# Minibinder design against a DNA ligase D 3'-phosphoesterase domain

The binder covers a patch of strands, neighbouring loops and the edge of a helix on a DNA ligase D 3'-phosphoesterase domain-containing protein from Bdellovibrionota. Nothing here is measured: all structures and effects on binding are model predictions.

Target, possibly one domain of the protein: MALEKYRRKRDFSRTPEPASRIGRPIKGADPEEPFFVVQEHHASRLHYDFRLEAEGVLKSWAIPKEPLQDPYVKRLAIETEDHPLEYGSFSGRIPEGEYGAGTVSIWDRGTYRNLMAKKRHPKTLAESMRDGHIEIFLKGKRMKGAFALVRTGEERGKAQWILVKMWDAYVRSSTARAA

Starting binder, 76 residues: QKESYRDLMKELTDFFYNYEGDNEESYRELRRIYRKFAKLLRRYRKEGRDEKEIKRARQQVRILKILLRLMRNRDQ

Modelled complex:
């Protein structure tokens, strides 16, 4: 059932997070150009929640380190439960004692294109996720151009992926590689 | 003693936990892990292992090939 894991982890009488909303998504949503969002989450440890609109939900990953425009630096991305579309506009405080307690803010947002849809053997985002290889073109303020997500394994029941900036005109060098 | 699928998955997870960026050393290490998965897949086929186990190993080999390509480069 959609969003079952999301709902099971939360007490909606105690959190301002949206319960479940099958309705109008973020303003300007377009089935031809679904949205993406990255939420900066200051919990016990800072991380970034990367979410892609697909199949009426937000497909989601937790990324421990800030995403970069640098092809030489890959980021671990841990797949998490699907979130309701309305969550893509959420910012605020999750109370102490609740799942994910801390503050959430929007770090980046925009639309994306599924690059696998134009391959010789086209794949939907859902098919790409099942295969463990997603290629997308992000149109954000911070994250721009081609990115890949590649599933590398599973640990403790959570799929592990690597977020990769692909080579294109949007590449930016970073000091993370030099450190 | 031969490494299991689980052993290799832990090795891969440890690799990414310690990963500090693409360079010759990290590429060589990931390629070494890839070769271990390829050897595991060949062994599973010879042993006639369960089809789900073979499929899982085959998919992991494919995924690692993709990742090695993404690490290597840029200009082809």
């Amino acid at each position: 059932m959609a969003l079952e894991k999301y709902r099971r982890k939360r007490d909606f009488s105690r959190t301002p997070e949206p319960a479940s909303r099958i309705g109008r998504p973020i303003k300007g949503a377009d089935p031809e150009e679904p949205f993406f969002v990255v939420q900066e989450h200051h919990a016990s440890r800072l991380h970034y929640d990367f979410r892609l609109e697909a199949e009426g939900v937000l497909k989601s990953w937790a990324i421990p380190k800030e995403p970069l425009q640098d092809p030489y630096v890959k980021r671990l991305a841990i797949e998490t439960e699907d979130h309701p579309l309305e969550y893509g506009s959420f910012s605020g405080r999750i109370p102490e004692g609740e799942y994910g307690a801390g503050t959430v803010s929007i770090w980046d947002r925009g639309t994306y294109r599924n690059l696998m849809a134009k391959k010789r053997h086209p794949k939907t985002l859902a098919e790409s996720m099942r295969d463990g290889h997603i290629e997308i073109f992000l149109k954000g303020k911070r994250m721009k151009g081609a990115f890949a997500l590649v599933r590398t394994g599973e640990e403790r029941g959570k799929a592990q992926w690597i977020l990769v900036k692909m080579w294109d005109a949007y590449v930016r060098s970073s000091t993370a590689r030099a450190a | 003693q031969k490494e299991s699928y689980r052993d290799l998955m832990k090795e891969l997870t440890d690799f990414f936990y310690n990963y500090e960026g693409d360079n010759e050393e990290s590429y060589r290490e990931l390629r070494r892990i890839y070769r271990k998965f390829a050897k595991l897949l060949r062994r599973y086929r010879k042993e006639g292992r369960d089809e789900k186990e073979i499929k899982r190993a085959r998919q992991q080999v494919r995924i690692l090939k993709i990742l090695l390509r993404l690490m290597r480069n840029r200009d082809q």

The binder's helices 1 and 3 lie against the target's strands, while its loops meet the target loop carrying Y72 and K74. Each variant is built on the incumbent, the best design so far, and compared with it.

## 1. Y19A and L70I

Binder Y19 packs against target V73 and K74 and hydrogen-bonds to that loop's backbone; L70 rests on target V164. The variant is predicted to bind comparably to the incumbent and is not kept. I70 retains V164, while A19 only grazes K74. New contacts from binder F15, F16 and N73 may offset the losses at 19 and at nearby D22.

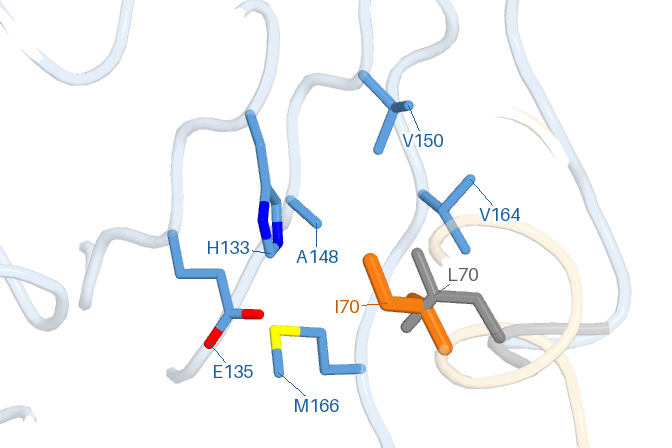
L70I near target V150, V164 and M166, with the old side chain gray, the new one orange and target residues blue. Here and below, any dashes link polar atoms that lie close in one sampled model; the description keeps to bonds found in a majority of the models.

## 2. I66T and L67D

In helix 3, I66 packs against target H133 and L67 grazes target T152. With these substitutions, the incumbent is predicted to remain by far the better binder. No reliable pose emerges. Polar groups facing the strands, especially a carboxylate, may cost too much to strip of water.

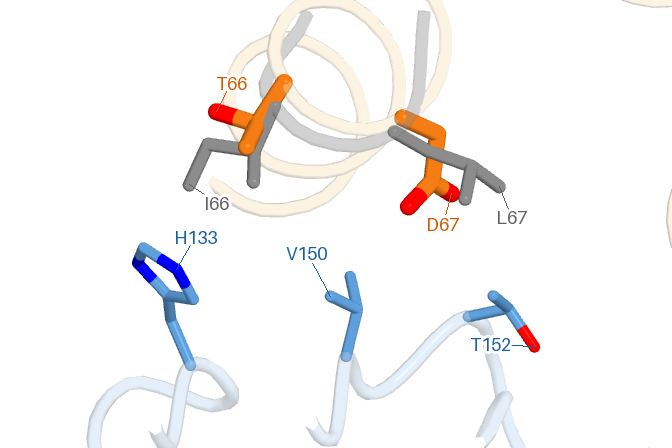
I66T and L67D, laid onto the incumbent's pose, near target H133, V150 and T152.

## 3. M9Q, Y17R and R74D

Binder M9 grazes target T152 and G153, Y17 has no lasting contact, and R74 hydrogen-bonds to target Y72 and packs against it and W167. With all three applied, predicted binding strengthens greatly, and the variant becomes the incumbent. Q9 hydrogen-bonds to the T152 backbone, R17 brushes target E155, and D74 makes no stable contact. The new bond may help, as may removing positive charge near target K74, but neither effect is isolated.

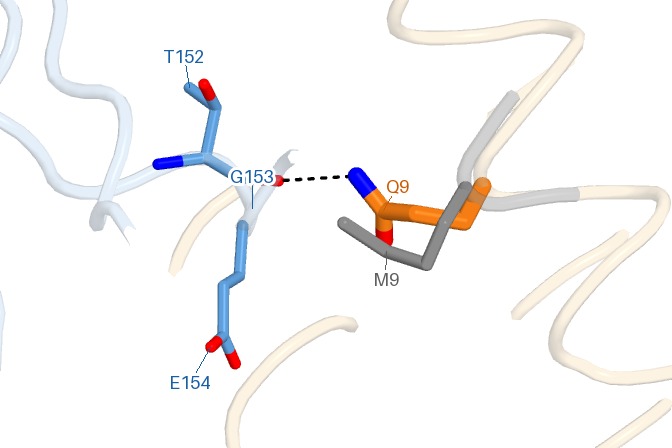
M9Q beside target T152, G153 and E154.

## 4. I66L and M71E

Binder I66 sits on target H133, and M71 just reaches target K74. This variant is a much weaker predicted binder. L66 contacts H133 and target V150, and E71 forms salt bridges with target K74 and R177. However, binder D22 loses its own K74 salt bridge and Y19 its bond to that residue's backbone. The glutamate may compete for the lysine.

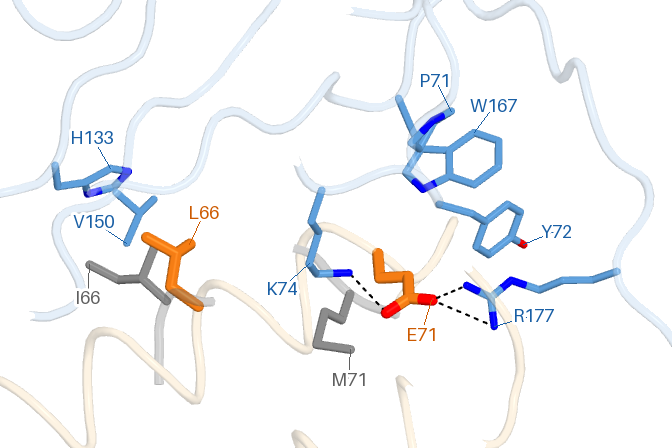
I66L and M71E with target Y72, K74, H133, V150 and R177.

## 5. R62H and R72E

Binder R62 hydrogen-bonds to the backbone of target D131; R72 has no regular partner. If both are replaced, the incumbent is expected to bind far better. Neither new residue holds a contact. Histidine probably lacks the reach to replace arginine's bond.

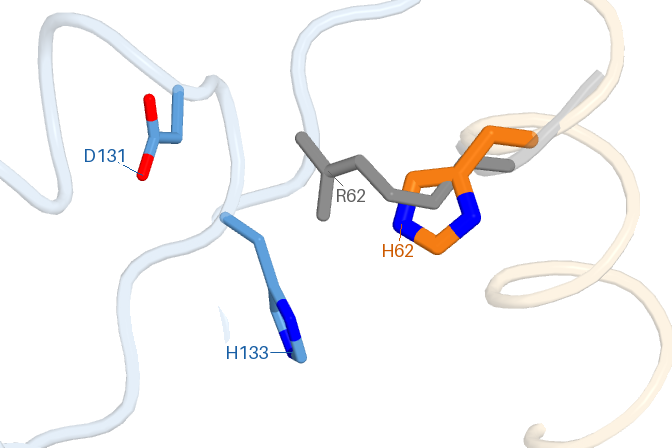
R62H near target D131 and H133.

## 6. L67Q and M71R

Binder L67 now packs against target I162, while M71 skims target K74. When these substitutions are applied, binding is predicted to weaken sharply. The model cannot place the binder with confidence. Plausibly, glutamine suits the nonpolar I162 poorly and arginine repels the lysine.

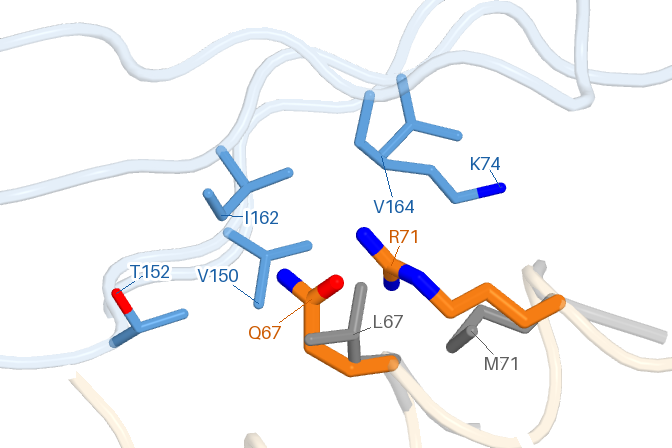
L67Q and M71R, laid onto the incumbent's pose, near target K74, I162 and V164.

## 7. Q9R and Q59V

Binder Q9 and Q59 hydrogen-bond to the backbone of target T152 and D131, respectively. The variant's predicted binding falls far below the incumbent's. R9 keeps its bond, but V59 loses contact and binder L12 leaves T152. Valine has no side-chain donor, a likely part of the cost.

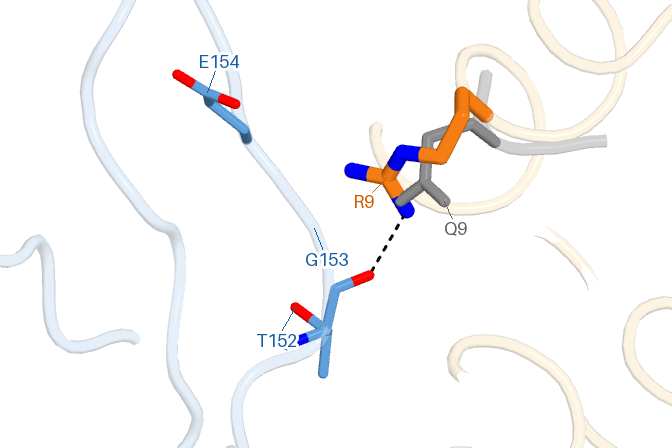
Q9R beside target T152, G153 and E154.

## 8. N23S and R62F

Binder N23 has no persistent target contact, whereas R62 bonds to the target D131 backbone. With this pair, the incumbent stays far ahead in predicted binding. Neither S23 nor F62 engages the target, which again suggests that the arginine's bond matters.

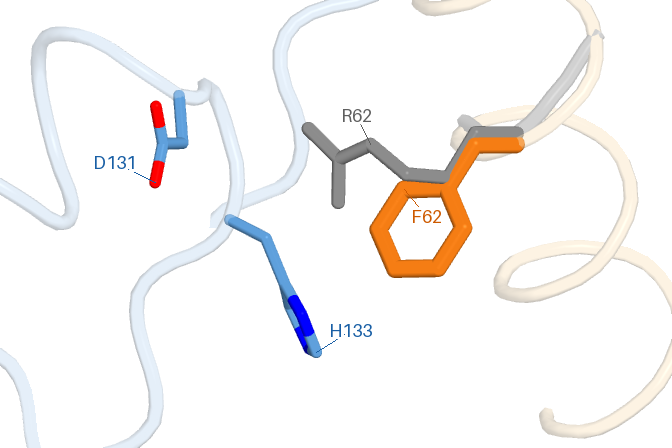
R62F near target D131 and H133.

## 9. F16Y and R62Y

Binder F16 packs against target T152 and I162, and R62 bonds to target D131. Putting tyrosine at both should, by prediction, greatly weaken binding. No dependable pose results. A hydroxyl may fit poorly against I162, although every ring tried at 62 accompanies a large loss, so F16Y need not be responsible.

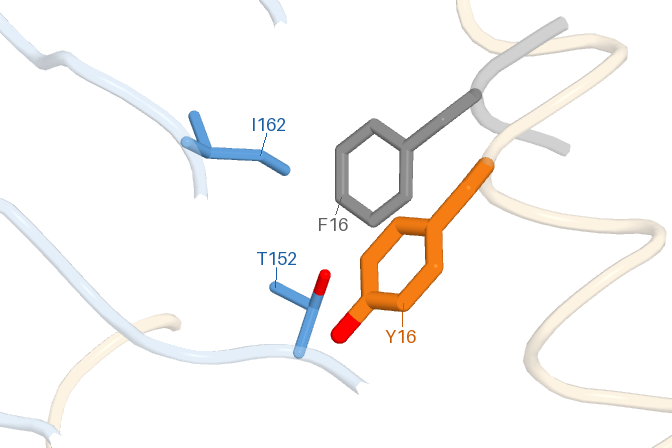
F16Y against target T152 and I162.

## 10. Y19L and D22V

Both old residues hold the target's Y72–K74 loop, Y19 through hydrogen bonds and packing, D22 also through a salt bridge. The variant is predicted to be a far weaker binder. L19 disengages, V22 keeps its backbone bond and packing but lacks the charge, and binder L70 leaves target V164. Since a variant with Y19A holds level, the lost salt bridge is the likelier cause.

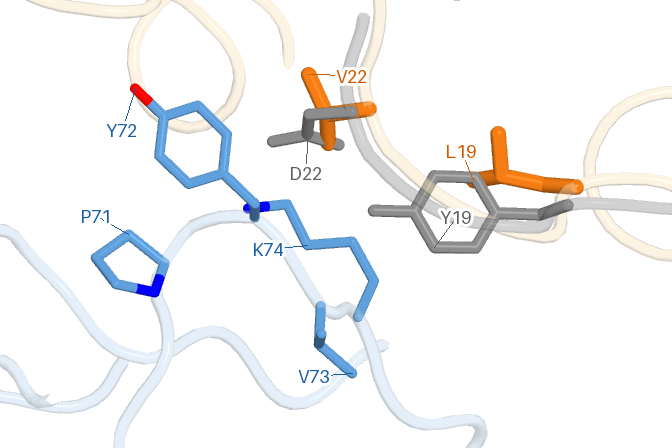
Y19L and D22V beside target P71, Y72, V73 and K74.

## 11. L12W and F16L

Binder L12 and F16 both pack against target T152, and F16 also reaches target I162. If these substitutions go ahead, the incumbent remains the better predicted binder. W12 adds a bond to the T152 backbone, but binder Q9 loses its own, and L16 misses I162. Shifting bulk along helix 1 seems to fit the strands less well.

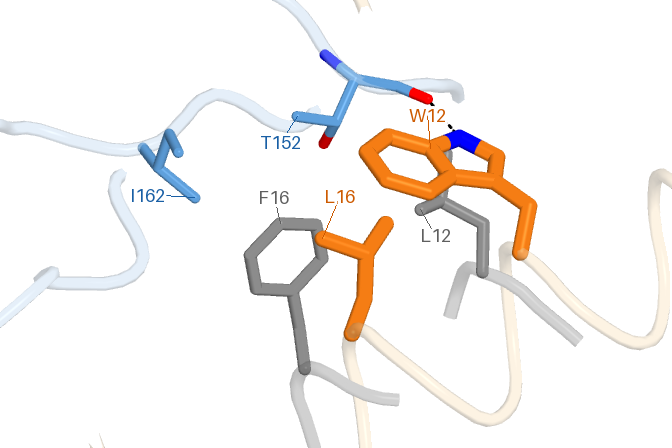
L12W and F16L against target T152 and I162.

## 12. L12Y, Y19Q and I63D

Binder L12 touches target T152, Y19 holds the target's K74 loop, and I63 packs against target G132, V150 and T152. With these changes, computed binding drops steeply, and the pose is uncertain. A carboxylate pressed against V150 is one suspect among the three.

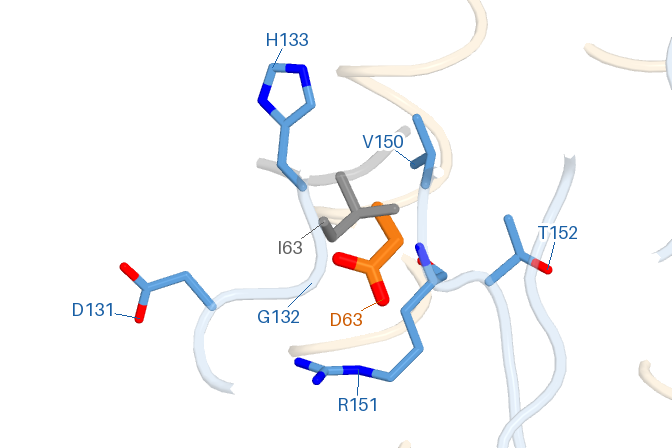
I63D near target D131, G132, V150, R151 and T152.

## 13. L70H and M71F

Binder L70 packs against target V164 and M166; M71 lightly touches target K74. The variant is predicted to bind more strongly and becomes the incumbent. H70 keeps both packing partners and adds a backbone hydrogen bond with K74. F71 packs against that lysine, while binder D22 stops doing so but keeps the salt bridge. An uncharged ring may suit the lysine's aliphatic stem, though the substitutions share the credit.

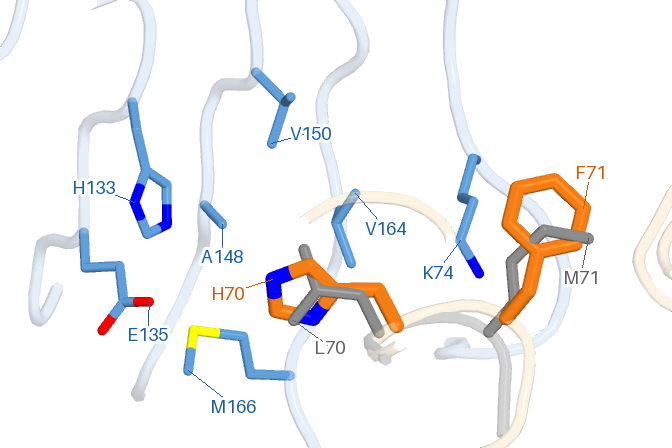
L70H and M71F with target K74, V164 and M166.

## 14. I66R and D74E

Binder I66 packs against target H133, and in this incumbent D74 packs against and hydrogen-bonds to target Y72. With both replaced, the incumbent is expected to bind much better. R66 gains a hydrogen bond to H133, but E74 loses contact, and binder R62 and I63 lose their hold on target D131, G132 and V150. The long arginine may displace its neighbours.

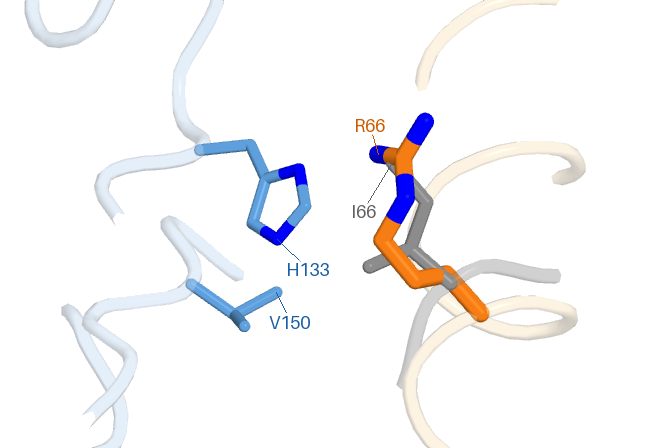
R66, from I66R, beside target H133 and V150.

## 15. D22E and D74G

Both binder aspartates contact target Y72, and D22 also pairs with target K74. When they are substituted, predicted binding weakens greatly. E22 preserves the contacts, but G74 makes none, and binder Y19 loses its bond to the K74 backbone. Glutamate may shift the loop or glycine loosen the binder's tail; the contacts hardly explain so large a drop.

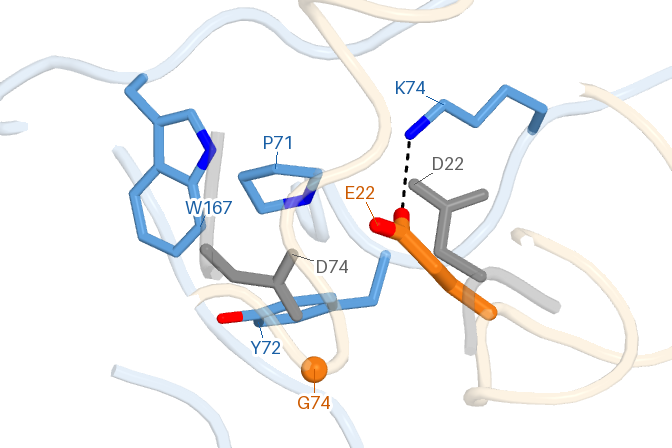
D22E and D74G near target P71, Y72, K74 and W167.

## 16. F16N, D22N and I63A

Binder F16 covers target T152 and I162, D22 holds target Y72 and K74, and I63 covers target G132 and V150. The variant is a far weaker predicted binder. N16 hydrogen-bonds to T152 and still touches I162, but N22 disengages and A63 scarcely reaches V150. New polar contacts elsewhere apparently cannot repay the lost salt bridge and packing.

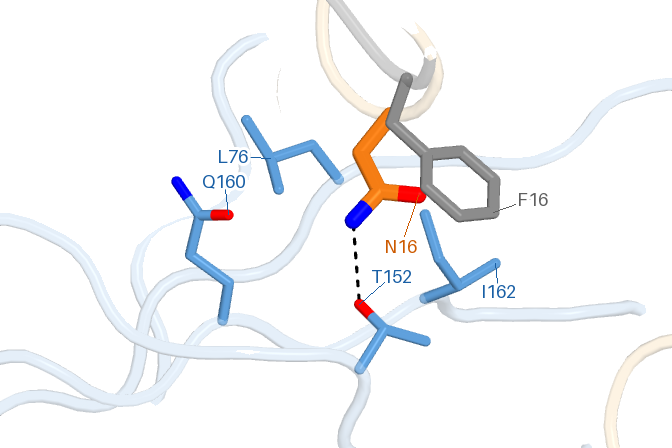
F16N near target L76, T152, Q160 and I162.

## 17. L12Q, D22V and I63K

Binder L12 rests on target T152, D22 pairs with target K74, and I63 lies on target G132 and V150. With these substitutions, the incumbent keeps a wide predicted lead. The variant has no trustworthy pose. It gives up the salt bridge and places a lysine near target R151, and either could contribute.

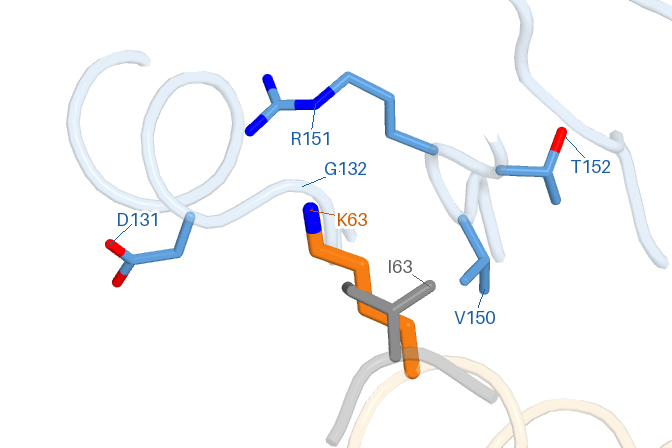
I63K near target D131, G132, V150, R151 and T152.

## 18. I63N and N73R

Binder I63 packs against target G132 and V150, and N73 against target W167. When both are applied, predicted binding strengthens, and the variant becomes the incumbent. N63 keeps V150 and hydrogen-bonds to the target R151 backbone, while R73 only brushes target Y72. Binder Q59 gains a bond to R151, Q60 packs against target T152, and R72 against target P71. A neutral amide may supply both packing and a donor where aspartate, alanine and lysine do not, although N73R may also contribute.

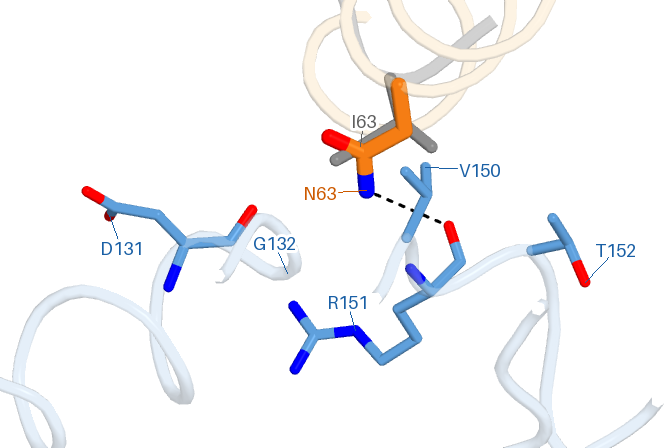
I63N with target D131, G132, V150, R151 and T152.

## Final design

The best design carries M9Q, Y17R, I63N, L70H, M71F, N73R and R74D. It is predicted to bind far better than the start, with a confidently modelled interface.

Final sequence: QKESYRDLQKELTDFFRNYEGDNEESYRELRRIYRKFAKLLRRYRKEGRDEKEIKRARQQVRNLKILLRHFRRDDQ

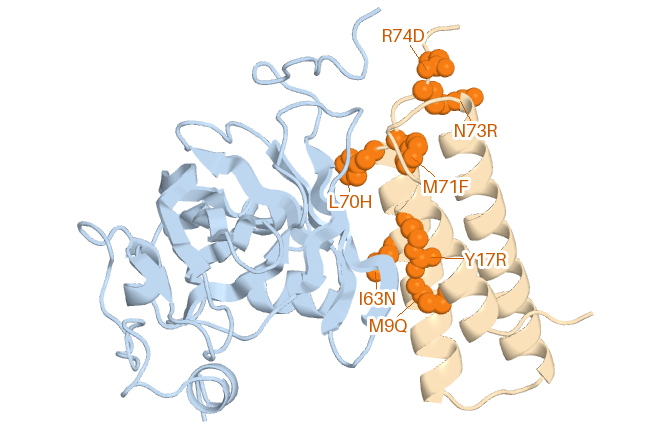
The final complex, with the target pale blue, the binder pale orange and side chains that differ from the start as orange spheres.

## What the target wants

Because every variant combines substitutions, preferences at single positions are inferences. On the target's strands, the predictions favor nonpolar packing: binder L12 and F16 on T152, F16 and L67 on I162, and I66 on H133. Binder H70 covers target V164 and M166.

Around that patch, they favor side chains that donate hydrogen bonds to exposed target backbone: binder Q9 and Q60 to T152, Q59 and R62 to D131, and N63 to R151. At the target's Y72–K74 loop, they favor aspartate at binder 22 and an aromatic ring at 71. Binder Y19 also holds this loop but appears less essential, and R72 packs against target P71, Y72 and W167.

The predictions disfavor rings at binder 62, charge or a very small side chain at 63, polar residues at 67, charge at 71, and the replacements tried for F16, D22 and I66. A new hydrogen bond or salt bridge is a poor guide when it comes at the expense of neighbouring contacts.